The starting design was an antibody Fv, with heavy (HC) and light (LC) variable domains, modelled against a CENP-V/GFA domain-containing protein from Pseudomonadota. All structures and binding changes described here were computed, and none was checked by measurement.

Target sequence: MLPLPLFGGCACGAVRYRVDAEPEETGYCHCRICQKSNAAPAVPWAVIPLTGFAYVAGELGLWRSSEDGERRFCVKCGTPMEFRVRDGETVGLNIVTLDQPELIEPQCHVWCSAQLAWFDTADDLPRRAEG

Starting design: VH: QVQLQQSDAELVKPGASVKISCKASGYDFAYIYMHWVKQKPEQGLEWIGYIARLSQKTKYNEKFKGKATLTADKSSSTAYMQLNSLTSEDSAVYFCKMEGNRYWGQGTTLTVSS VL: DIVMTQSQKFMSTSLGNRVSVTCKASQNVKDFLAWFQQKPGQSPKTLIYSATERQSGVPDRFTGSGSGTDFTLTINNVQSEDLAEYFCQQQGAIPYTFGGGTKLEIK

Folding the sequences together gives this model.
């Protein structure tokens, strides 16, 4: 069991959040928009129920990255915080923004069809070519 | 466009089991939950539970634990709800509903009759 | 369980009028509240989510207001196709309970 609540925030400390629920799903996303929006070869994410997630400080920028998708980031330092669908019930939280990111381990890989050939992880987790 | 196609109406005897399917197509992978809802005229709408698409994790309304079992087939994008030990109280229309608030299945009518 | 109360089971109005449907939660559900429209033999259709957000494709004459425990769906300029039953559902705490419904009629 996770030691709830968990806390996290952006790199500069302006944005802070609180997590009061266990992740429903966790994984690495290798898709191109995750790569570009996070400037990283893959993004470790945790799907958190919105009923158990709240920002408690700071100003979030908003980018409508697709017809239904939204991505939030710190307006001061640019840290990409999360993604969600606009009418969804969950938030895809960037695990590495947690104060203790070691507490939530990814359990799968998605969008491996876009995985960079020079990047891999040392695990036997389930892999999906697409999400 | 997201489409949720449920299996056909069922007429079953008390004590039997039934498995209702909900096939999803055209959905965004960010939609994780499939919810199930029961509707009876005198009792209104009741939330049964959900299943998370990738992890297969479930949450149930306590009233339906032991009555309903939610599963999913990842390869066919189909969610299932099995109802056990059927009684006349289980006669209702059952809906699947995609995460978010936009997409509902067409409903599956279950009639439990001797 | 959080009890959702829609105190009026029936409401009558005339075409073009403004009508308000209310929903009260027994506990604070923040803005985790949705409004649905249902016509006989059809699946529910979502009108409002997150208490105030209009779902895609829903006419702007439908508005949601409120937070916490007291919520209102307002229908402006009522049209003949608005004759239906309206339900609220809290989505803040499992089990996600529904209100008993309010049937809208034209006198």
């Amino acid at each position: 069991m996770l030691p709830l609540p968990l806390f996290g925030g952006c790199a500069c400390g302006a944005v802070r959040y609180r997590v009061d629920a266990e992740p429903e799903e966790t994984g690495y996303c290798h898709c191109r928009i995750c790569q570009k929006s996070n400037a990283a070869p893959a993004v470790p994410w945790a799907v958190i129920p919105l009923t158990g997630f709240a920002y408690v400080a700071g100003e979030l920028g908003l980018w409508r990255s697709s017809e239904d998708g939204e991505r939030r980031f710190c307006v001061k330092c640019g840290t990409p915080m999360e993604f969600r669908v606009r009418d969804g019930e969950t938030v895809g939280l960037n695990i590495v923004t947690l104060d203790q990111p070691e507490l939530i381990e990814p359990q799968c890989h998605v969008w491996c069809s876009a995985q960079l050939a020079w990047f891999d992880t040392a695990d036997d987790l389930p892999r999906r070519a697409e999400g | 466009q997201v489409q949720l196609q449920q299996s056909d109406a069922e007429l079953v005897k008390p004590g039997a089991s039934v498995k209702i399917s909900c096939k999803a197509s055209g959905y965004d992978f960010a939609y994780i939950y499939m919810h199930w809802v029961k509707q009876k005229p005198e009792q209104g709408l009741e939330w049964i539970g959900y299943i998370a698409r990738l992890s297969q994790k479930t949450k149930y309304n306590e009233k339906f634990k032991g009555k309903a079992t939610l599963t999913a087939d990842k390869s066919s994008s189909t969610a299932y709800m099995q109802l056990n030990s059927l009684t006349s109280e289980d006669s209702a229309v059952y809906f699947c509903k995609m995460e978010g608030n936009r997409y509902w299945g067409q409903g599956t009518t279950l009639t439990v009759s001797s | 369980d959080i009890v959702m109360t829609q105190s009026q089971k029936f409401m009558s109005t005339s075409l073009g009028n403004r009508v308000s449907v209310t929903c009260k939660a027994s506990q604070n559900v923040k803005d985790f509240l949705a409004w649905f429209q249902q016509k006989p033999g059809q699946s529910p259709k979502t009108l409002i989510y997150s208490a105030t957000e209009r779902q895609s494709g829903v006419p702007d004459r439908f508005t949601g207001s409120g937070s916490g425990t007291d919520f209102t769906l307002t229908i402006n300029n009522v049209q003949s196709e608005d004759l239906a039953e309206y339900f609220c559902q809290q989505q803040g705490a499992i089990p996600y309970t529904f209100g008993g419904g309010t049937k809208l009629e034209i006198k």

Numbering runs sequentially along each chain, without an antibody scheme. Binder residues carry an HC or LC prefix, and residues without one belong to the target.

The heavy chain made most of the contacts, over a largely acidic surface. CDR-H1 reached from Glu24 and Glu25 to Phe83, Val85 and Trp111, while CDR-H2 lay along Pro23 to Glu25. CDR-H3 met Asp68 and the stretch from Asp87 to Thr90. The light chain touched Leu50, Thr51, Arg86 and Asp87. Each round tested a substitution on the running best, initially this design.

## Round 1: HC F29Y

HC Phe29, in CDR-H1, rested against Trp111 and the C-terminal Gly131. Computed HC F29Y against the running best: the outcome was positive for predicted binding, and the substitution was carried forward.

HC Tyr29 kept the same partners. Tyrosine preserves the aromatic ring and adds a hydroxyl, which may suit the polar end of the target chain, but no new contact appeared to explain the gain.

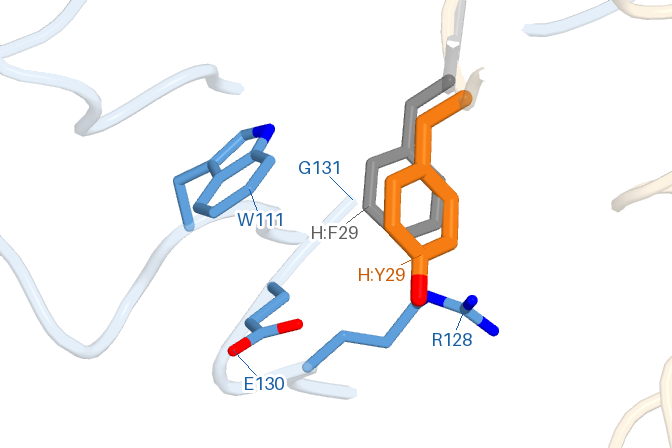
HC F29Y near Trp111, Glu130 and Gly131, with the old side chain in gray, the new one in orange and target residues in blue. Only one of the repeated predictions is pictured each time, with dashes for its possible hydrogen bonds; the text goes by what most predictions agree on, which may be fewer bonds.

## Round 2: HC R102Y

HC Arg102, in CDR-H3, formed a salt bridge with Asp68 in the running best. The predicted verdict on HC R102Y was a severely impaired binder, and the arginine stayed.

The variant could not be placed on the target with confidence, so its contacts were unknown. Losing a positive charge beside an acidic loop was a plausible cause, though the rigid ring may also have fitted poorly.

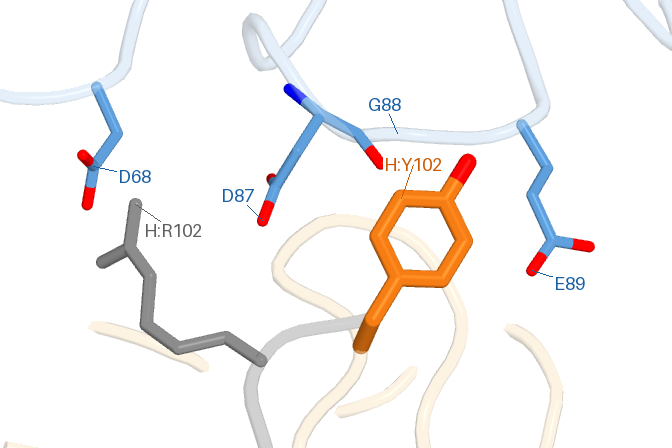
HC R102Y laid onto the earlier design's pose, with Asp68, Asp87 and Glu89.

## Round 3: HC Y33G

HC Tyr33, in CDR-H1, lay against Glu24, Glu89 and Thr90 and hydrogen-bonded to Glu24. After HC Y33G, predicted binding was worse than that of the running best, which was retained.

HC Gly33 made no lasting contact. HC Lys57 and HC Lys59 engaged Glu24 instead, while HC Tyr29 left Trp111 and Gly131. Removing the ring probably emptied the space between the target's glutamates and let the binder shift.

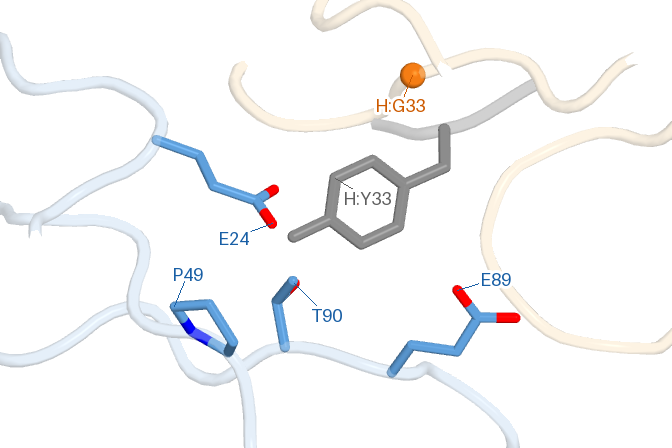
HC Y33G with Glu24, Glu89 and Thr90.

## Round 4: HC A30V

The methyl group of HC Ala30, in CDR-H1, sat against Phe83. The computed comparison of HC A30V with the running best came out negative for binding, so the alanine remained.

HC Val30 only grazed Phe83. Its neighbor HC Tyr31 lost Val85 and Asp87, and HC Tyr50 lost its hydrogen bond to Glu24. The branched side chain was probably too bulky for this spot and displaced the loop.

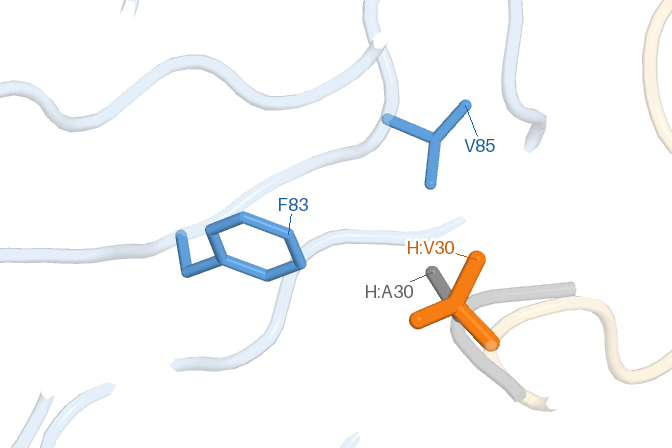
HC A30V beside Phe83 and Val85.

## Round 5: HC Y31M

HC Tyr31, in CDR-H1, leaned on Val85 and hydrogen-bonded to Asp87. HC Y31M was entered as an impaired binder by prediction and was set aside.

HC Met31 had neither partner and merely brushed Gly131. HC Tyr29 moved from Trp111 and Gly131 over to Phe83 and Val85, indicating a changed fit. Methionine has no hydrogen-bond donor to offer Asp87, which may have left the loop poorly anchored.

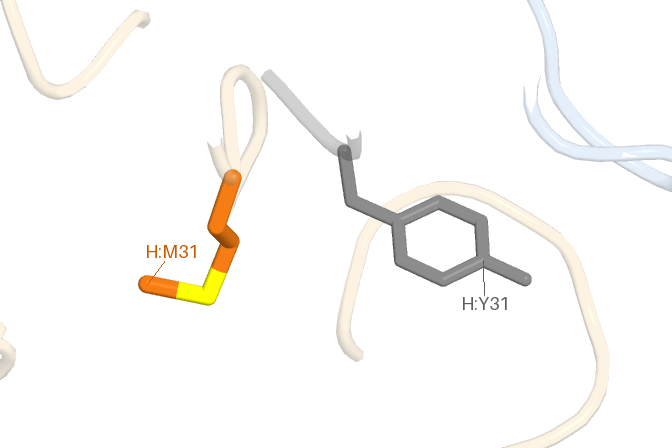
HC Y31M with the old binder laid onto the new pose and no target residue near enough to be drawn.

## Round 6: HC Y31R

HC Tyr31, still touching Val85 and Asp87, was next exchanged for arginine. Binding after HC Y31R was predicted to be better than that of the running best, and HC F29Y/Y31R took over that role.

HC Arg31 kept the contact with Val85 and formed salt bridges with Asp68 and Asp87. The backbones of HC Asn101 and HC Arg102 also gained hydrogen bonds to Asp87. Arginine probably suited the site because its hydrocarbon stem could cover the valine while its broad, charged tip spanned the aspartates.

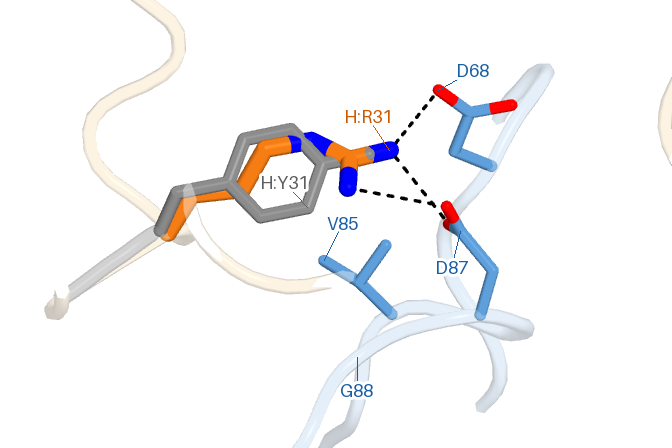
HC Y31R with Asp68, Val85 and Asp87.

## Round 7: HC G100S

HC Gly100, in CDR-H3, hydrogen-bonded to Glu89 through its backbone. Computed against the new running best, HC G100S was negative for binding and was dropped.

HC Ser100 preserved that bond, but the surroundings changed. HC Arg102 gained a salt bridge with Asp87 while nearing the like-charged Arg86, and HC Ile32 and HC Leu54 lost contacts with Glu25. The loop may have needed glycine's small size or backbone freedom, although the local contacts did not settle this.

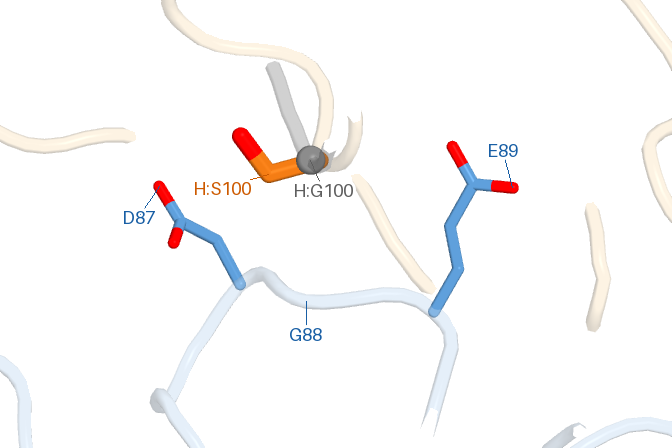
HC G100S beside Asp87, Gly88 and Glu89.

## Round 8: HC Y33F

In the running best, HC Tyr33 lay against Glu24, Glu89 and Thr90, now without a hydrogen bond to Glu24. The computed verdict on HC Y33F was an equivalent binder, and the tyrosine was kept.

HC Phe33 touched the same residues, and the only loss was the contact between HC Glu99 and Gly88. Read alongside the glycine variant, this suggested that the ring mattered here and the hydroxyl added little.

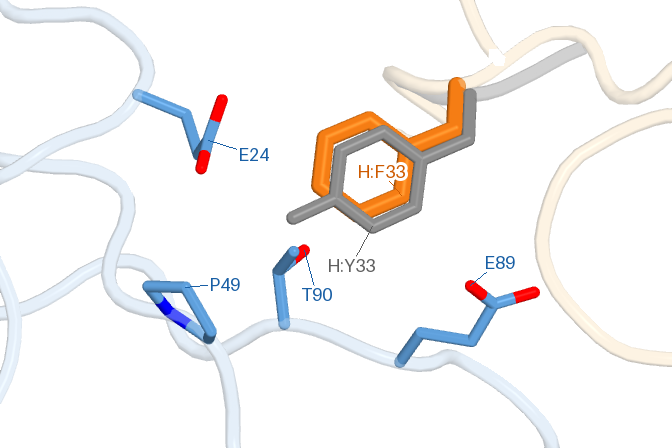
HC Y33F with Glu24, Glu89 and Thr90.

## Round 9: HC S55P

HC Ser55, in CDR-H2, hydrogen-bonded to the backbone of Glu24 and used its own backbone to bond to Glu25. Predicted binding after HC S55P was far worse than that of the running best, and the serine stayed.

HC Pro55 made only a glancing contact with Glu24, and the adjacent HC Leu54 lost its hold on Glu25. Proline lacks both a hydroxyl and a backbone NH, and it restricts loop shape. It probably disrupted the bonding along this target strand.

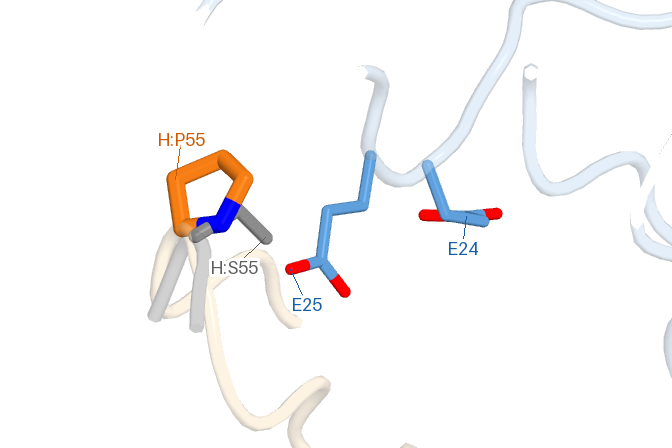
HC S55P next to Glu24 and Glu25.

## Round 10: HC K57N

HC Lys57, in CDR-H2, donated a hydrogen bond to the backbone of Pro23. The calculation for HC K57N came out flat for binding, leaving the running best unchanged.

The shorter HC Asn57 lost that bond and only skimmed Glu24. The lysine's bond probably contributed little, as is common for flexible side chains that can bond to water just as readily.

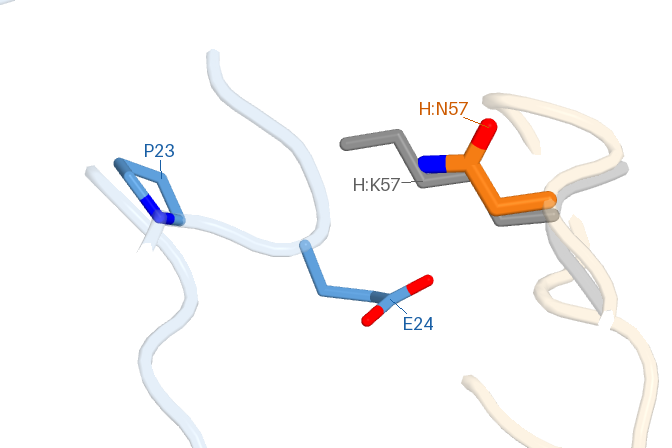
HC K57N near Pro23 and Glu24.

## Round 11: HC R31K

HC Arg31 paired with Asp68 and Asp87 and rested on Val85. The entry for HC R31K was a strongly impaired binder by prediction, so the arginine was retained.

HC Lys31 kept Val85 and Asp87 but lost Asp68. The bond from HC Asn101 to Asp87 also disappeared, as did a salt bridge between HC Arg102 and Glu67. Positive charge alone was apparently insufficient. Lysine's compact amino group probably could not span the aspartates as arginine's flat guanidinium group did.

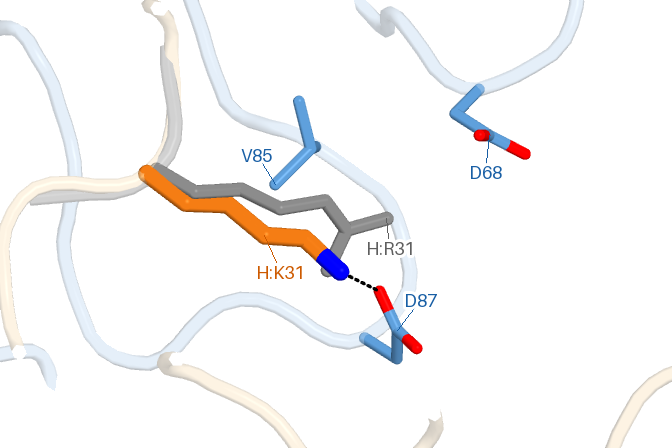
HC R31K with Asp68, Val85 and Asp87.

## Round 12: LC Y49K

LC Tyr49, a framework residue, lay against Arg86 and Asp87. With LC Y49K, binding was expected to be worse than that of the running best, and the substitution was not kept.

LC Lys49 touched Asp87 without forming a salt bridge and lost Arg86. HC Arg102 drew close to Arg86 and gave up Glu67. A neutral ring can lie against both members of an oppositely charged pair, whereas lysine was probably disfavored by the arginine.

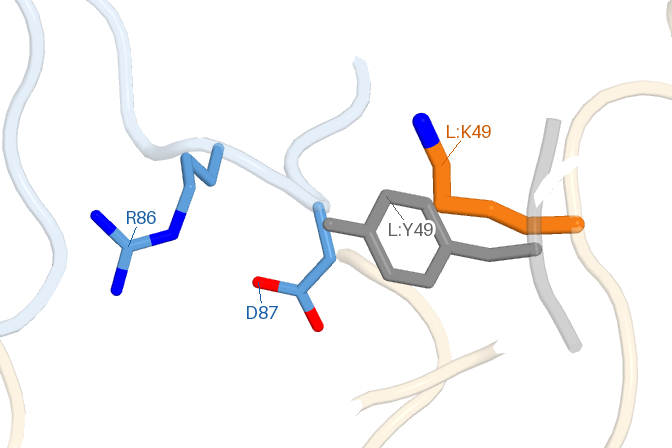
LC Y49K beside Arg86 and Asp87.

## Round 13: HC E99N

HC Glu99, in CDR-H3, fitted against Gly88 and Glu89. It hydrogen-bonded to the backbone of Glu89 and Thr90 and to the Thr90 side chain. Computed against the running best, HC E99N was strongly negative for binding and was discarded.

HC Asn99 made only faint contacts nearby, and HC Tyr29 lost Trp111 and a hydrogen bond to Glu130. Although the target surface was acidic, the glutamate's hydrogen-bond partners were backbone groups and a hydroxyl. The shorter, neutral asparagine probably lacked the reach and acceptor strength to engage them.

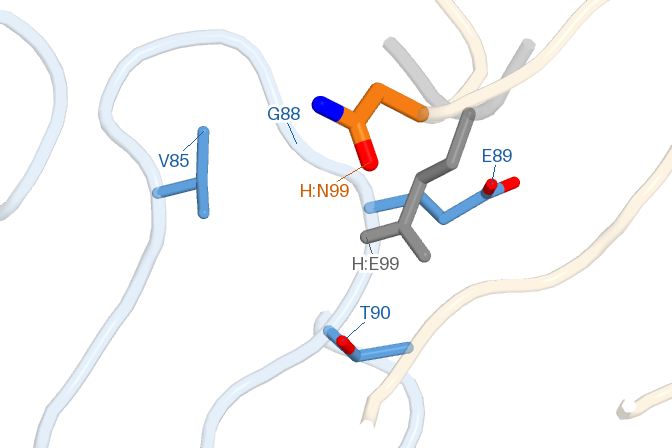
HC E99N with Val85, Gly88, Glu89 and Thr90.

## Round 14: HC S55R

HC Ser55, still hydrogen-bonded to Glu24 and Glu25, was changed to arginine. The modelled verdict on HC S55R was an impaired binder, and the running best stood.

HC Arg55 loosely approached Glu24, Glu25, Thr26 and Gln107 without forming a salt bridge. HC Lys57 switched from Pro23 to Glu24, and HC Arg53 lost its bond to Gly131. As with proline, the serine's hydrogen bonds vanished, suggesting that a small, well-placed polar residue mattered more here than complementary charge.

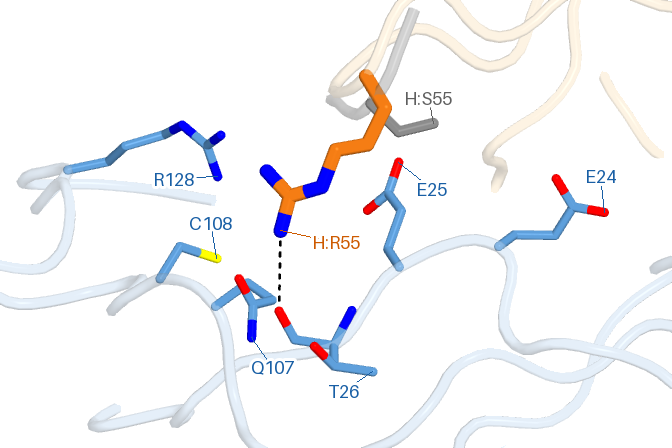
HC S55R with Glu24, Glu25, Thr26 and Gln107.

## Round 15: LC Y49D

LC Tyr49, which covered Arg86 and Asp87, was replaced with aspartate. Predicted binding after LC Y49D was far worse than that of the running best, and the tyrosine remained.

No reliable placement emerged for this variant, so any explanation was tentative. Aspartate removed the ring and may have been repelled by Asp87. Since lysine had also fared poorly, the site seemed to prefer a broad, neutral side chain to either charge.

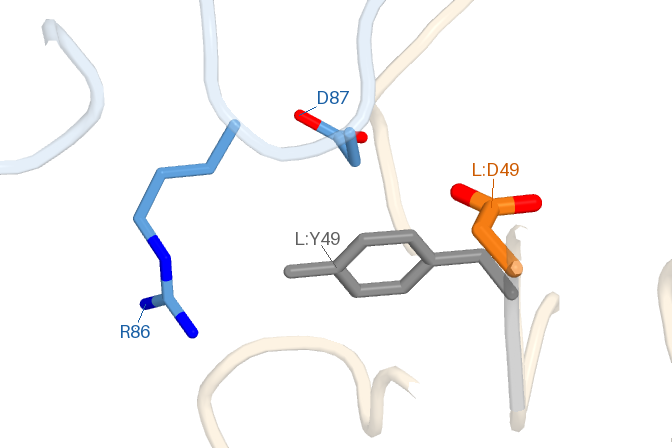
LC Y49D laid onto the earlier design's pose, beside Arg86 and Asp87.

## The best design and what the target favored

The best design overall was HC F29Y/Y31R. Its predicted binding was far better than that of the starting design, and its interface was modelled with confidence.

Final design: VH: QVQLQQSDAELVKPGASVKISCKASGYDYARIYMHWVKQKPEQGLEWIGYIARLSQKTKYNEKFKGKATLTADKSSSTAYMQLNSLTSEDSAVYFCKMEGNRYWGQGTTLTVSS VL: DIVMTQSQKFMSTSLGNRVSVTCKASQNVKDFLAWFQQKPGQSPKTLIYSATERQSGVPDRFTGSGSGTDFTLTINNVQSEDLAEYFCQQQGAIPYTFGGGTKLEIK

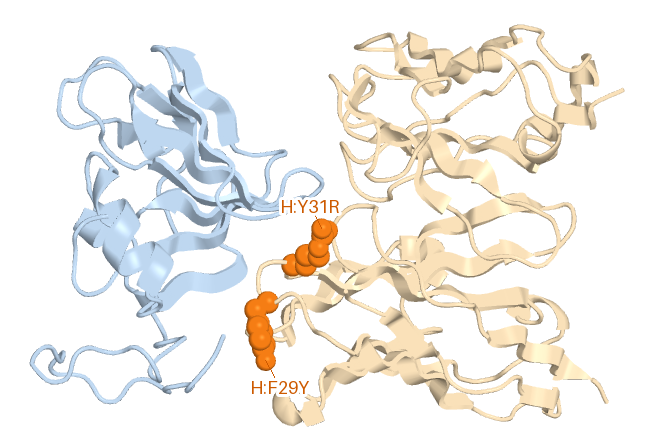
The whole final complex, with the target in pale blue, the binder in pale orange and the side chains changed by HC F29Y/Y31R as orange spheres.

The predictions favored a binder centered on the target's Asp68 and its Val85 to Thr90 segment. They preferred arginine at HC 31 to span Asp68 and Asp87, and arginine at HC 102 beside Glu67 and Asp68. Glutamate at HC 99 and glycine at HC 100 suited the Gly88 to Thr90 stretch, while serine at HC 55 held the strand at Glu24 and Glu25.

Around these polar contacts, the predictions favored tyrosine at HC 29 by Trp111, a small alanine at HC 30 against Phe83, either tyrosine or phenylalanine at HC 33, and tyrosine at LC 49 over Arg86 and Asp87. HC 57 accepted lysine or asparagine about equally.

They argued against enlarging HC 30 or HC 100, removing the ring at HC 33, shortening and neutralizing HC 99, or putting tyrosine at HC 102. They also disfavored methionine or lysine at HC 31, proline or arginine at HC 55, and either charge at LC 49. Despite the target's acidic surface, added positive charge improved predicted binding only where the side chain's shape let it pair with the carboxylates while keeping the neighboring contacts.